# Reading an Antibody Interface on a DUF4160 Domain

The target is a DUF4160 domain-containing protein from Cyanobacteriota.

Target sequence: MSKVLEDRKNNLFIYIYSDDHLPPHVHVFVGRKKSRSDKDIKISIGNDAIAPEILAAHPKIKNTDIRKAWELVADHQDELLIKWEEIHGSEKMEKGDH

Starting antibody, heavy-chain (HC) and light-chain (LC) variable domains, each numbered sequentially: VH: QVQLQESGPGLVKPSETLSLTCTVSGGSILVSLVFWTWIRQSPGKGLEWIGHIRKNGKTNYNPSLKSRLTISIDTSKTQFSLKLSSVTAADTAIYYCVRVDLLLGMHIWGQGTMVTVSS VL: DIQMTQSPSSLSASVGDRVTITCQASQDASENFNWYQQKPGKAPKLLIYDDDKLATGVPSRFSGSGSGTDFTFTISSLQPEDIATYFCQHASWDGSAFGGGTKVEIK

Predicted complex (target, then binder):
């Protein structure tokens, strides 16, 4: 699990889990993650042709935070896709590809 | 200008299935952060949220109606629909379809359609 | 399963009066709380969203306040066109509930 982006103004923190499967997605937390059971918003990252999608959101998360989380992911799609590939490709780095 | 219009029978017999369609015009039904929503209003219960569907087909239902309720989306017809089985007089209400937009804090309501459950 | 207790169920006031309507939620409803106006024969109209934000085109005499479980809707100076029924609503990602409504009349 890696924190890959934060927006302190909106108190949002984005994580990518190394054991998650496709499609490329992030977990967004409201406030610093303090425990494993902290509430999250799961958002597919999308790309320049496909907008992000809310895959799941904890019922206690405020609507204003869901909106801000979606916008944060939409504004950083390219960066988040790069970080997704870095995290999920790091265990499969090929030797001698140079 | 997105507009919503309810359609379906105004009279339904007890024990039968109430079926309504909401037609969306002036915009796409495939919109992120929009809940395609059914709400009803009756003298006995006032305003009651029935449930909603998103563009990916995921639904959430009012627990009190969940066992009798199906909400569906048809992207080819730009429509979403409501089916409520085993109706009784308690299901008599004005039914609204509503576009709930979380990004803009905006709701677009249909005009409403009266449904009466009677023999 | 959030439940809403709205009060009063009806009220009468004079033009120019300050009108206050309250809703109590059975659990925390902060940042998910809306207020609606409904006139006879019409669909409800959103006035206030996210507790205290004024919807587009809504006059500034309408306001919302509160947090947690206690929410208040205020009309600072009642106008003749404000005769309507007003509803509170909690709306979350997976569900929504409305208050019972408050009918507002002019004396």
């Amino acid at each position: 699990m890696s924190k890959v982006l934060e927006d302190r103004k909106n108190n949002l923190f984005i994580y990518i889990y190394s054991d998650d499967h496709l499609p490329p997605h992030v977990h967004v937390f409201v406030g610093r993650k303090k425990s494993r059971s902290d509430k999250d918003i799961k958002i597919s990252i999308g790309n320049d042709a496909i907008a992000p999608e809310i895959l799941a959101a904890h019922p206690k998360i405020k609507n204003t935070d869901i909106r801000k989380a979606w916008e944060l992911v939409a504004d950083h799609q390219d960066e988040l896709l790069i970080k997704w590939e870095e995290i999920h490709g790091s265990e499969k780095m090929e030797k001698g590809d140079h | 200008q997105v507009q919503l219009q309810e359609s379906g029978p105004g009279l339904v017999k007890p024990s039968e299935t109430l079926s309504l369609t909401c037609t969306v015009s002036g915009g796409s039904i495939l919109v992120s952060l929009v809940f395609w929503t059914w709400i009803r209003q009756s003298p006995g219960k006032g305003l009651e949220w029935i449930g909603h569907i998103r563009k990916n087909g995921k639904t959430n239902y009012n627990p009190s109606l969940k066992s009798r309720l199906t909400i569906s989306i048809d992207t080819s017809k730009t429509q979403f629909s409501l089916k409520l089985s085993s109706v009784t007089a308690a299901d008599t209400a004005i039914y609204y379809c509503v576009r709930v937009d979380l990004l803009l804090g905006m709701h677009i309501w249909g005009q409403g359609t009266m449904v009466t459950v009677s023999s | 399963d959030i439940q809403m207790t709205q009060s009063p169920s009806s009220l009468s006031a004079s033009v120019g009066d300050r009108v206050t309507i309250t809703c109590q939620a059975s659990q925390d409803a902060s940042e998910n709380f809306n207020w609606y106006q409904q006139k006879p024969g019409k669909a409800p109209k959103l006035l206030i969203y996210d507790d205290d934000k004024l919807a587009t085109g809504v006059p500034s005499r309408f306001s919302g306040s509160g947090s947690g479980t206690d929410f208040t809707f205020t009309i600072s100076s009642l106008q003749p066109e404000d005769i309507a029924t007003y509803f509170c609503q909690h709306a979350s990602w997976d569900g929504s509930a409305f208050g019972g409504g408050t009918k507002v009349e002019i004396k």

All structures here are computer models, and every binding effect is a prediction from scoring those modelled interfaces, not a measurement.

## 1. HC position 54

Quick sanity check on HC arginine 54 to leucine, in CDR-H2: gain, loss, or wash? A wash, by prediction. Arg54 only grazes target Ile54 and Leu55, and Leu54 still grazes Ile54. HC Leu102, in CDR-H3, loses its contact with target Asn63. The arginine probably has little to lose here because it contributes so little contact. The running best stays as it is.

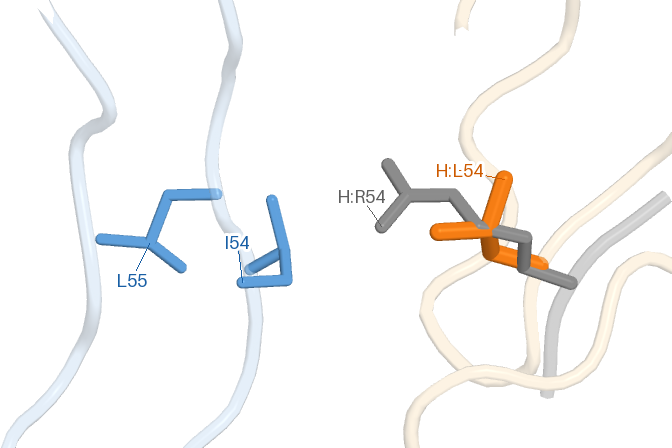
HC arginine 54 to leucine near target Ile54 and Leu55, with the old side chain gray, the new one orange and the target's residues blue. In every panel, a dashed line is a polar contact in that particular model; the text goes by what most predictions agree on, which may be fewer bonds.

## 2. LC position 93

How would LC tryptophan 93 to phenylalanine, in CDR-L3, change the interaction with the target? It likely wouldn't change it, the model predicts. Trp93 lies against target Ile54, Ala57 and Ile66, and Phe93 covers the same three. Its backbone also gains a hydrogen bond to target Asn63. Both side chains are aromatic and largely nonpolar, which plausibly explains why this greasy patch accepts either. The tryptophan stays in the running best.

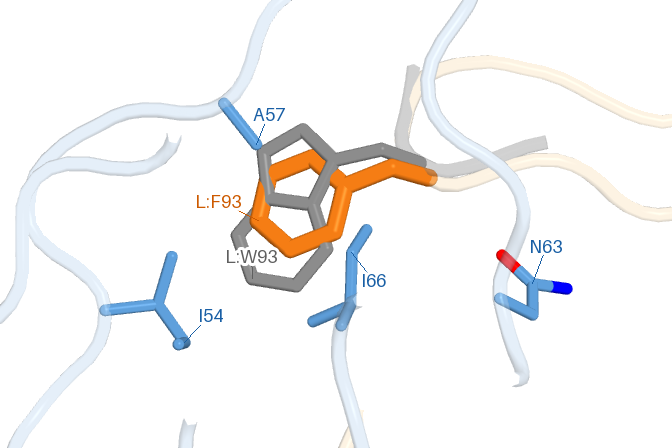
LC tryptophan 93 to phenylalanine beside target Ile54, Ala57, Asn63 and Ile66.

## 3. LC positions 30 and 31

How should a candidate with LC serine 30 to asparagine and glutamate 31 to aspartate, both in CDR-L1, be ranked against the running best? Level with it, in predicted binding. Ser30 gives up its backbone hydrogen bond to target Lys62, while Asn30 rests on Lys60. Glu31 touches Lys62 and hydrogen-bonds to Thr64, with target Asp65 uncomfortably close in charge. Asp31 instead forms a salt bridge with Lys62, but LC Asp28 loses its own. One acid may simply be standing in for another. Neither replacement is carried forward.

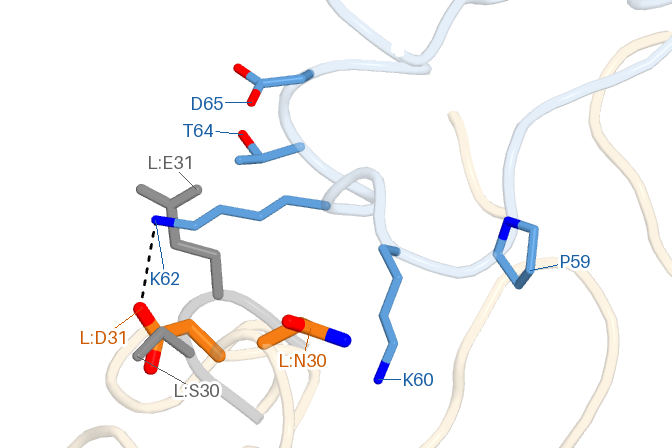
LC serine 30 to asparagine and glutamate 31 to aspartate near target Pro59, Lys60, Lys62, Thr64 and Asp65.

## 4. HC position 54, an aromatic

What does HC arginine 54 to tyrosine do to affinity for the target? It lowers it, according to the prediction. The arginine's light touch on target Ile54 and Leu55 gives way to a tyrosine that the model cannot place with confidence, so there are no reliable new contacts to explain the drop. One possibility is that a bulky aromatic ring suits this edge poorly. The arginine is kept.

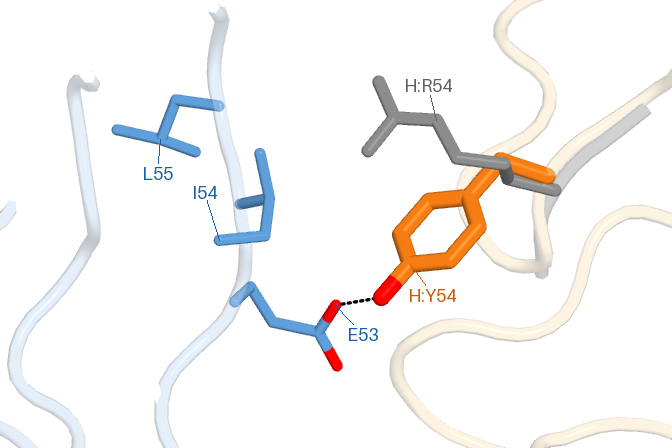
HC arginine 54 to tyrosine near target Glu53, Ile54 and Leu55.

## 5. HC position 54, a branched side chain

Would you expect HC arginine 54 to isoleucine to help this binder engage the target? No, predicted engagement seems unaffected. Ile54 keeps a slight contact with target Ile54 but not with Leu55, and LC Trp93 picks up target Ala56. As with leucine, a nonpolar aliphatic side chain seems tolerable where the arginine was doing little. The running best does not change.

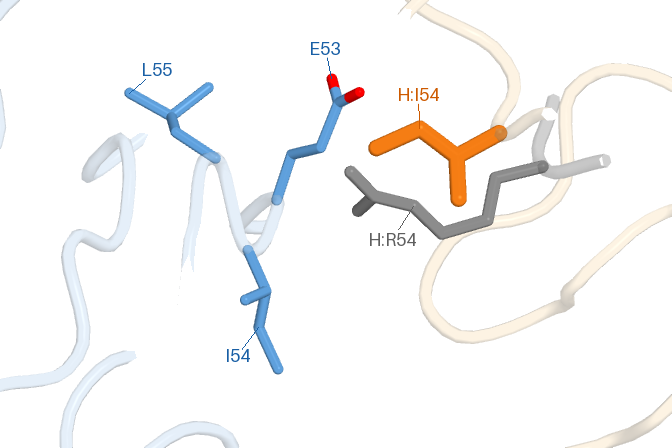
HC arginine 54 to isoleucine near target Glu53, Ile54 and Leu55.

## 6. LC positions 32 and 94

Would the binder bind better or worse after LC asparagine 32 to threonine, in CDR-L1, together with aspartate 94 to asparagine, in CDR-L3? Worse, apparently, by prediction. Asn32 sits on target Lys62 and its side chain hydrogen-bonds to the backbone of Asn63, while Asp94 lies against Pro59. Neither new side chain is placed confidently. Losing that anchoring may be the cost, but the pair cannot say which replacement matters more. Both are dropped.

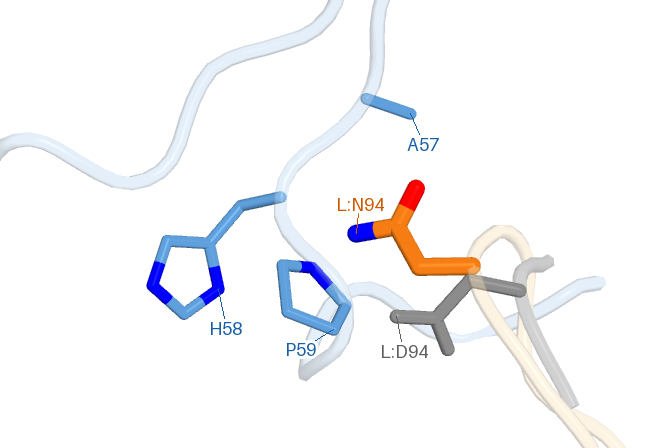
LC aspartate 94 to asparagine near target Ala57, His58 and Pro59.

## 7. LC positions 29 and 94

Quick sanity check on LC alanine 29 to tyrosine, in CDR-L1, with aspartate 94 to leucine: gain, loss, or wash? Another wash, the model predicts. Ala29 only brushes target Lys62, whereas Tyr29 lies against Pro59. Leu94 covers Pro59 just as Asp94 does. Elsewhere, HC Leu103 leaves target Trp70, LC Asp28 loses its salt bridge with Lys62, and LC Glu31 loses its hydrogen bond to Thr64. The new nonpolar contact is perhaps offset by these losses. The running best is unchanged.

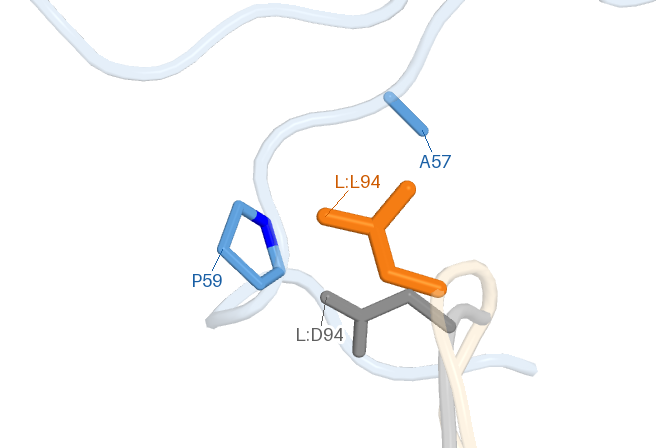
LC aspartate 94 to leucine near target Ala57 and Pro59.

## 8. HC position 102

How would HC leucine 102 to phenylalanine, in CDR-H3, change the interaction with the target? It would strengthen it, by prediction. Leu102 touches target Asn63, while Phe102 reaches Asn63, Ile66 and Arg67. The backbone hydrogen bond to Arg67 survives. HC Arg54 also gains a hydrogen bond to the backbone of Leu55, although HC Ser32, HC Lys55 and LC Asn32 each give up a contact. The larger nonpolar ring probably pays by covering more of the target. Phe102 enters the running best.

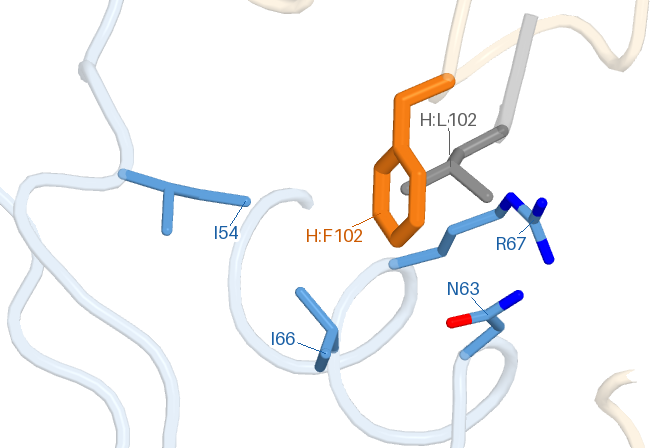
HC leucine 102 to phenylalanine near target Ile54, Asn63, Ile66 and Arg67.

## 9. HC position 55

How should HC lysine 55 to histidine, in CDR-H2, be ranked against the running best? Level with it, on predicted binding. Lys55 now has only a slight contact with target Glu53, and His55 hydrogen-bonds to that glutamate. Meanwhile HC Arg54 loses its bond to the backbone of Leu55, and LC Asn32 loses its bond to Asn63. One polar contact gained against two lost fits a result with no clear benefit. Lysine stays.

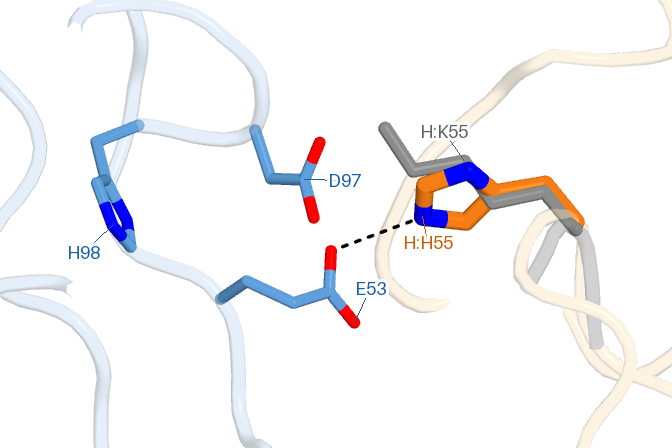
HC lysine 55 to histidine near target Glu53, Asp97 and His98.

## 10. LC positions 91 and 92

What do LC alanine 91 to serine and serine 92 to isoleucine, neighbours in CDR-L3, do to affinity for the target? Together they raise it, the model predicts. Yet the listed contacts hardly move: residue 91 keeps its backbone hydrogen bond to target Asn63, and residue 92 still just grazes Pro59 and Asn63. The contacts therefore do not explain the gain, and neither replacement can claim it alone. Both join the running best.

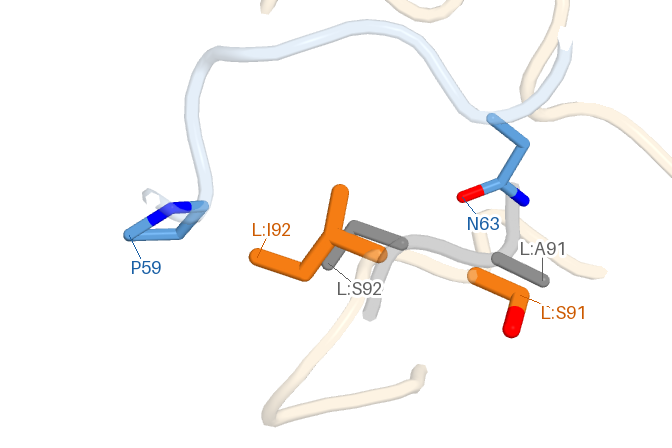
LC alanine 91 to serine and serine 92 to isoleucine near target Pro59 and Asn63.

## 11. HC position 105 and LC position 91

Would you expect HC glycine 105 to valine, in CDR-H3, with LC serine 91 to threonine, to help this binder engage the target? Yes, it should help, by prediction. Gly105 has no steady contact, while Val105 lightly meets target Arg67. Thr91 preserves the backbone hydrogen bond to Asn63. LC Gln27 gains a hydrogen bond to Lys60, and LC Ser30 loses its backbone bond to Lys62. These are small shifts, and the credit cannot be divided. Both replacements are carried forward.

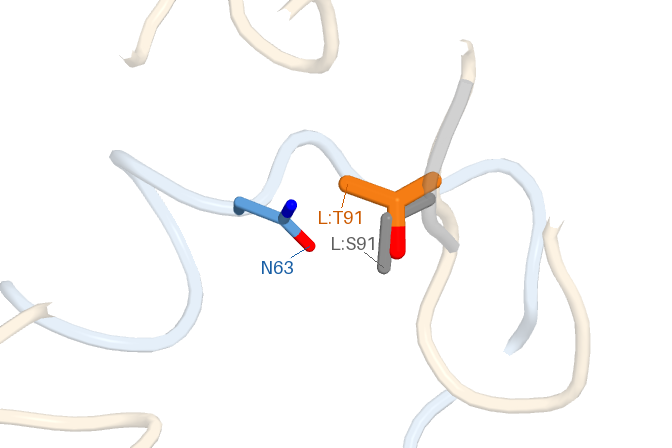
LC serine 91 to threonine near target Asn63.

## 12. LC position 32

Would the binder bind better or worse after LC asparagine 32 to histidine? Far worse, the model predicts. Asn32 both touches and hydrogen-bonds to target Asn63. His32 bonds to the backbone of Ile61 instead. HC Lys55 regains a salt bridge with Glu53, but HC Phe102 leaves Ile54 and LC Glu31 loses its hold on Thr64. Histidine is bulkier than asparagine, and may disturb the neighbouring contacts. With a single replacement, the loss belongs to this position. Asparagine stays.

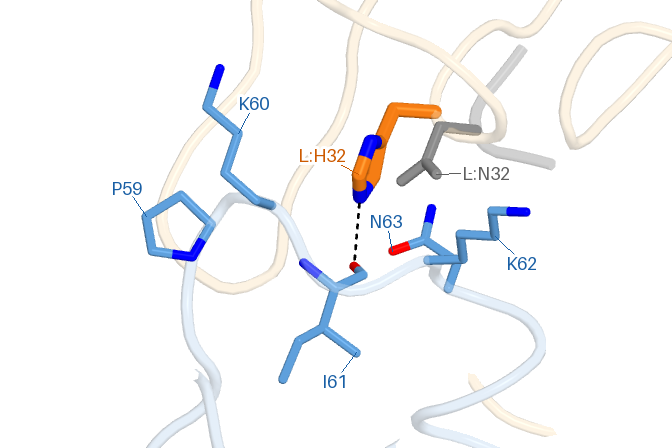
LC asparagine 32 to histidine near target Pro59, Lys60, Ile61, Lys62 and Asn63.

## 13. LC positions 92 and 94

Quick sanity check on LC isoleucine 92 to asparagine with aspartate 94 to glutamine: gain, loss, or wash? A loss, and a large one by prediction. Asn92 grazes the same target residues, Pro59 and Asn63. Gln94 stays against Pro59 and adds a hydrogen bond to the backbone of Ala57. In CDR-H3, however, Phe102 trades Asn63 and Ile66 for Trp70, Leu103 moves from Trp70 to Arg67, and Leu104 meets Asn63. The added polar bond apparently does not make up for this rearrangement. Neither replacement is kept, and their shares of the loss are unknown.

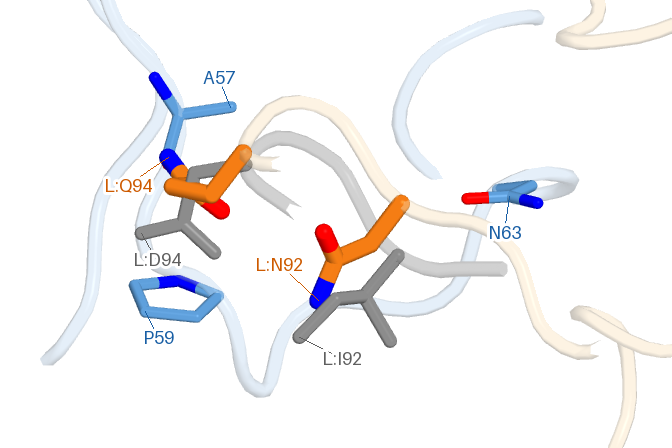
LC isoleucine 92 to asparagine and aspartate 94 to glutamine near target Ala57, Pro59 and Asn63.

## 14. HC position 103 and LC position 32

How would HC leucine 103 to phenylalanine, in CDR-H3, with LC asparagine 32 to glutamine, change the interaction with the target? Together they would weaken it, the model predicts. Phe103 keeps target Trp70 and adds Arg67 and Glu71. Gln32 hydrogen-bonds to the backbones of Pro59 and Ile61 but gives up Asn63. LC Glu31 gains a backbone-to-backbone bond with Asn63. More contacts do not bring a better ranking here; losing the asparagine pairing may matter, though the pair leaves that open. The running best holds.

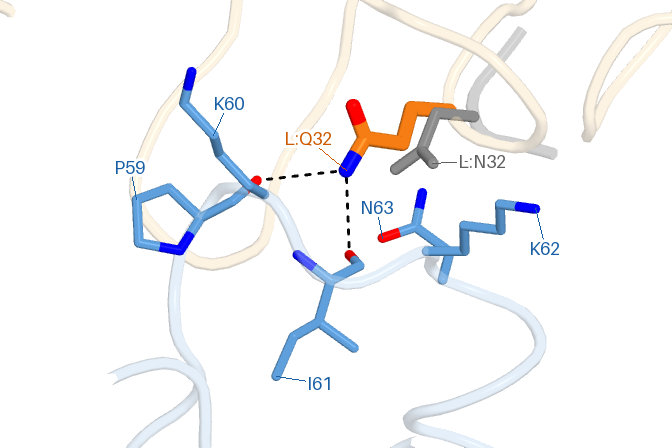
LC asparagine 32 to glutamine near target Pro59, Lys60, Ile61, Lys62 and Asn63.

## 15. HC position 107 and LC position 32

How should HC histidine 107 to glutamate, in CDR-H3, with LC asparagine 32 to histidine, be ranked against the running best? Far below it, in predicted binding. Residue 107 has no steady target contact before or after. His32 again swaps Asn63 for the backbone of Ile61, HC Phe102 loses Ile54, and LC Glu31 loses Thr64. HC Val105 does settle on Arg67. Since histidine 32 alone already brings a large predicted loss, the effect of glutamate 107 cannot be read. Both are rejected.

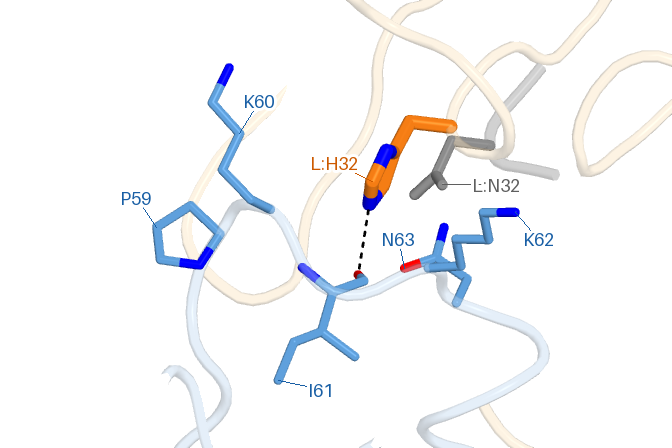
LC asparagine 32 to histidine, from the candidate that also changes HC 107, near target Pro59, Lys60, Ile61, Lys62 and Asn63.

## 16. LC positions 31 and 94

What do LC glutamate 31 to aspartate and aspartate 94 to glutamine do to affinity for the target? They lower it, by prediction. Glu31 holds target Lys62 through a salt bridge and Thr64 through a hydrogen bond; Asp31 touches both without either bond. Gln94 gains the backbone of Ala57, and LC Asn32 bonds to the backbone of Asn63. But HC Phe102 leaves Ile54 and LC Trp93 leaves Ile66. Lost charge pairing and nonpolar contact plausibly outweigh the new bonds. The pair is set aside, with blame unassigned.

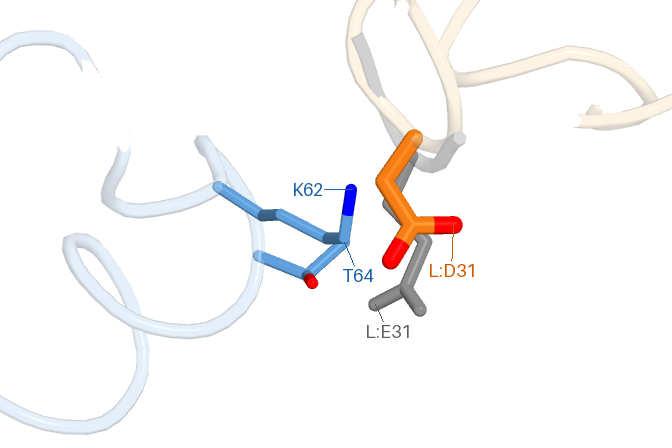
LC glutamate 31 to aspartate near target Lys62 and Thr64.

## 17. LC positions 31 and 32

Would you expect LC glutamate 31 to aspartate with asparagine 32 to histidine to help this binder engage the target? No, it should hinder engagement badly, the model predicts. Asp31 keeps Lys62 company and hydrogen-bonds to Thr64 and to the backbone of Asn63, but the salt bridge is gone. His32 turns to the backbone of Ile61. HC Phe102 loses Ile54, LC Asp50 loses its packing against Thr64, and LC Asp94 loses Pro59. Histidine 32 is costly by itself, so aspartate's part stays unclear. The running best is untouched.

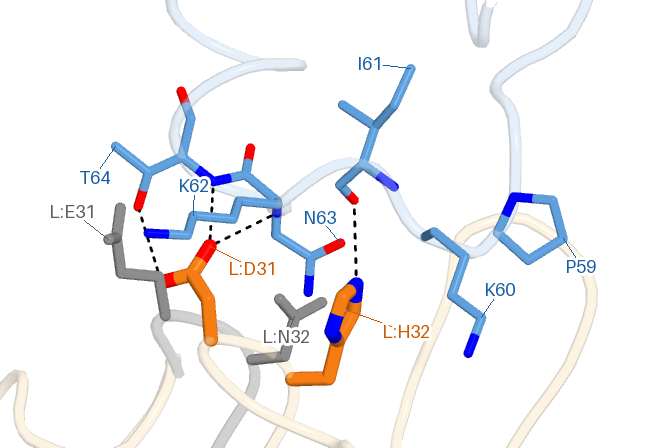
LC glutamate 31 to aspartate and asparagine 32 to histidine near target Pro59, Lys60, Ile61, Lys62, Asn63 and Thr64.

## 18. LC positions 32 and 91

Would the binder bind better or worse after LC asparagine 32 to histidine with threonine 91 to methionine? Far worse, by prediction. His32 bonds to the backbones of Pro59 and Ile61 and rests on Lys60, while Met91 retains the backbone bond to Asn63. Salt-bridge and hydrogen-bond gains appear at HC Lys55, LC Asp28 and LC Asp50. Against them, HC Phe102 loses Ile54, LC Gln27 loses Lys60, and LC Glu31 loses its bond to Thr64. The histidine again hides whatever its partner does. Neither is carried forward.

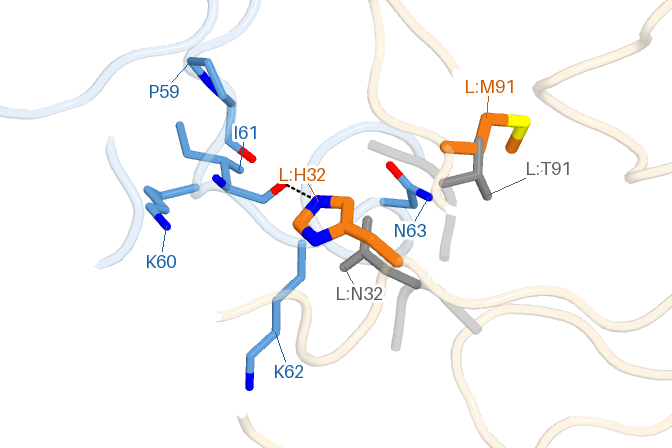
LC asparagine 32 to histidine and threonine 91 to methionine near target Pro59, Lys60, Ile61, Lys62 and Asn63.

## The final design

The best design carries HC Phe102 and Val105 with LC Thr91 and Ile92, and is predicted to bind far better than the starting antibody.

Final antibody, HC then LC: VH: QVQLQESGPGLVKPSETLSLTCTVSGGSILVSLVFWTWIRQSPGKGLEWIGHIRKNGKTNYNPSLKSRLTISIDTSKTQFSLKLSSVTAADTAIYYCVRVDFLLVMHIWGQGTMVTVSS VL: DIQMTQSPSSLSASVGDRVTITCQASQDASENFNWYQQKPGKAPKLLIYDDDKLATGVPSRFSGSGSGTDFTFTISSLQPEDIATYFCQHTIWDGSAFGGGTKVEIK

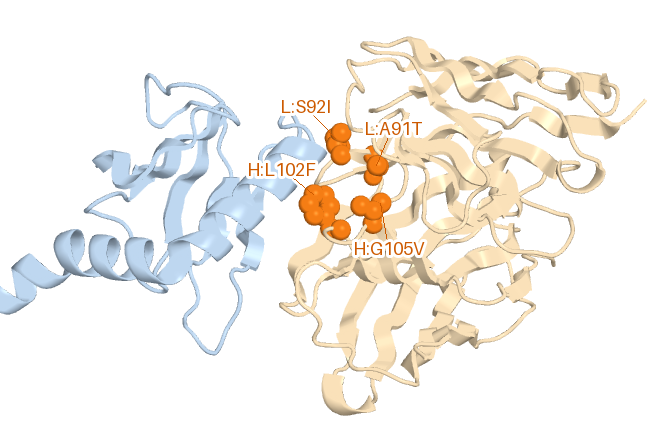
The whole final complex, target pale blue and binder pale orange, with the side chains that differ from the start as orange spheres.

## What this target wants from a binder

The predictions favor a nonpolar core ringed by polar and charged contacts. HC 102 wants a large nonpolar side chain: phenylalanine beats leucine there, meeting target Ile54, Asn63, Ile66 and Arg67. LC 93 wants an aromatic, with tryptophan and phenylalanine ranking level. HC Leu33 and Leu103 cover Trp70; position 33 is untested, and phenylalanine at 103 appears only in a losing pair.

LC 32 is the most demanding position tested. Asparagine is favored; histidine alone is far worse, and threonine and glutamine appear only in losing pairs. Beside it, the predictions lean toward glutamate at LC 31, facing Lys62 and Thr64. Aspartate ranks level in one pair and worse in two others, so that preference is tentative. LC Asp50 forms a salt bridge with Arg67 and is never varied.

LC 91 contacts Asn63 through its backbone, so its side chain is hard to judge: serine and threonine each arrive in a winning pair. Isoleucine at LC 92 and valine at HC 105 also come with gains, but their separate value is unproven. LC 94 lies on Pro59; leucine keeps that contact in a level pair, while asparagine and glutamine appear only in losing ones.

HC 54 tolerates leucine or isoleucine but not tyrosine, and HC 55 accepts lysine or histidine. Above all, avoid trading the LC 32 contact with Asn63 for new hydrogen bonds elsewhere: several candidates gain such bonds and are still predicted to bind worse.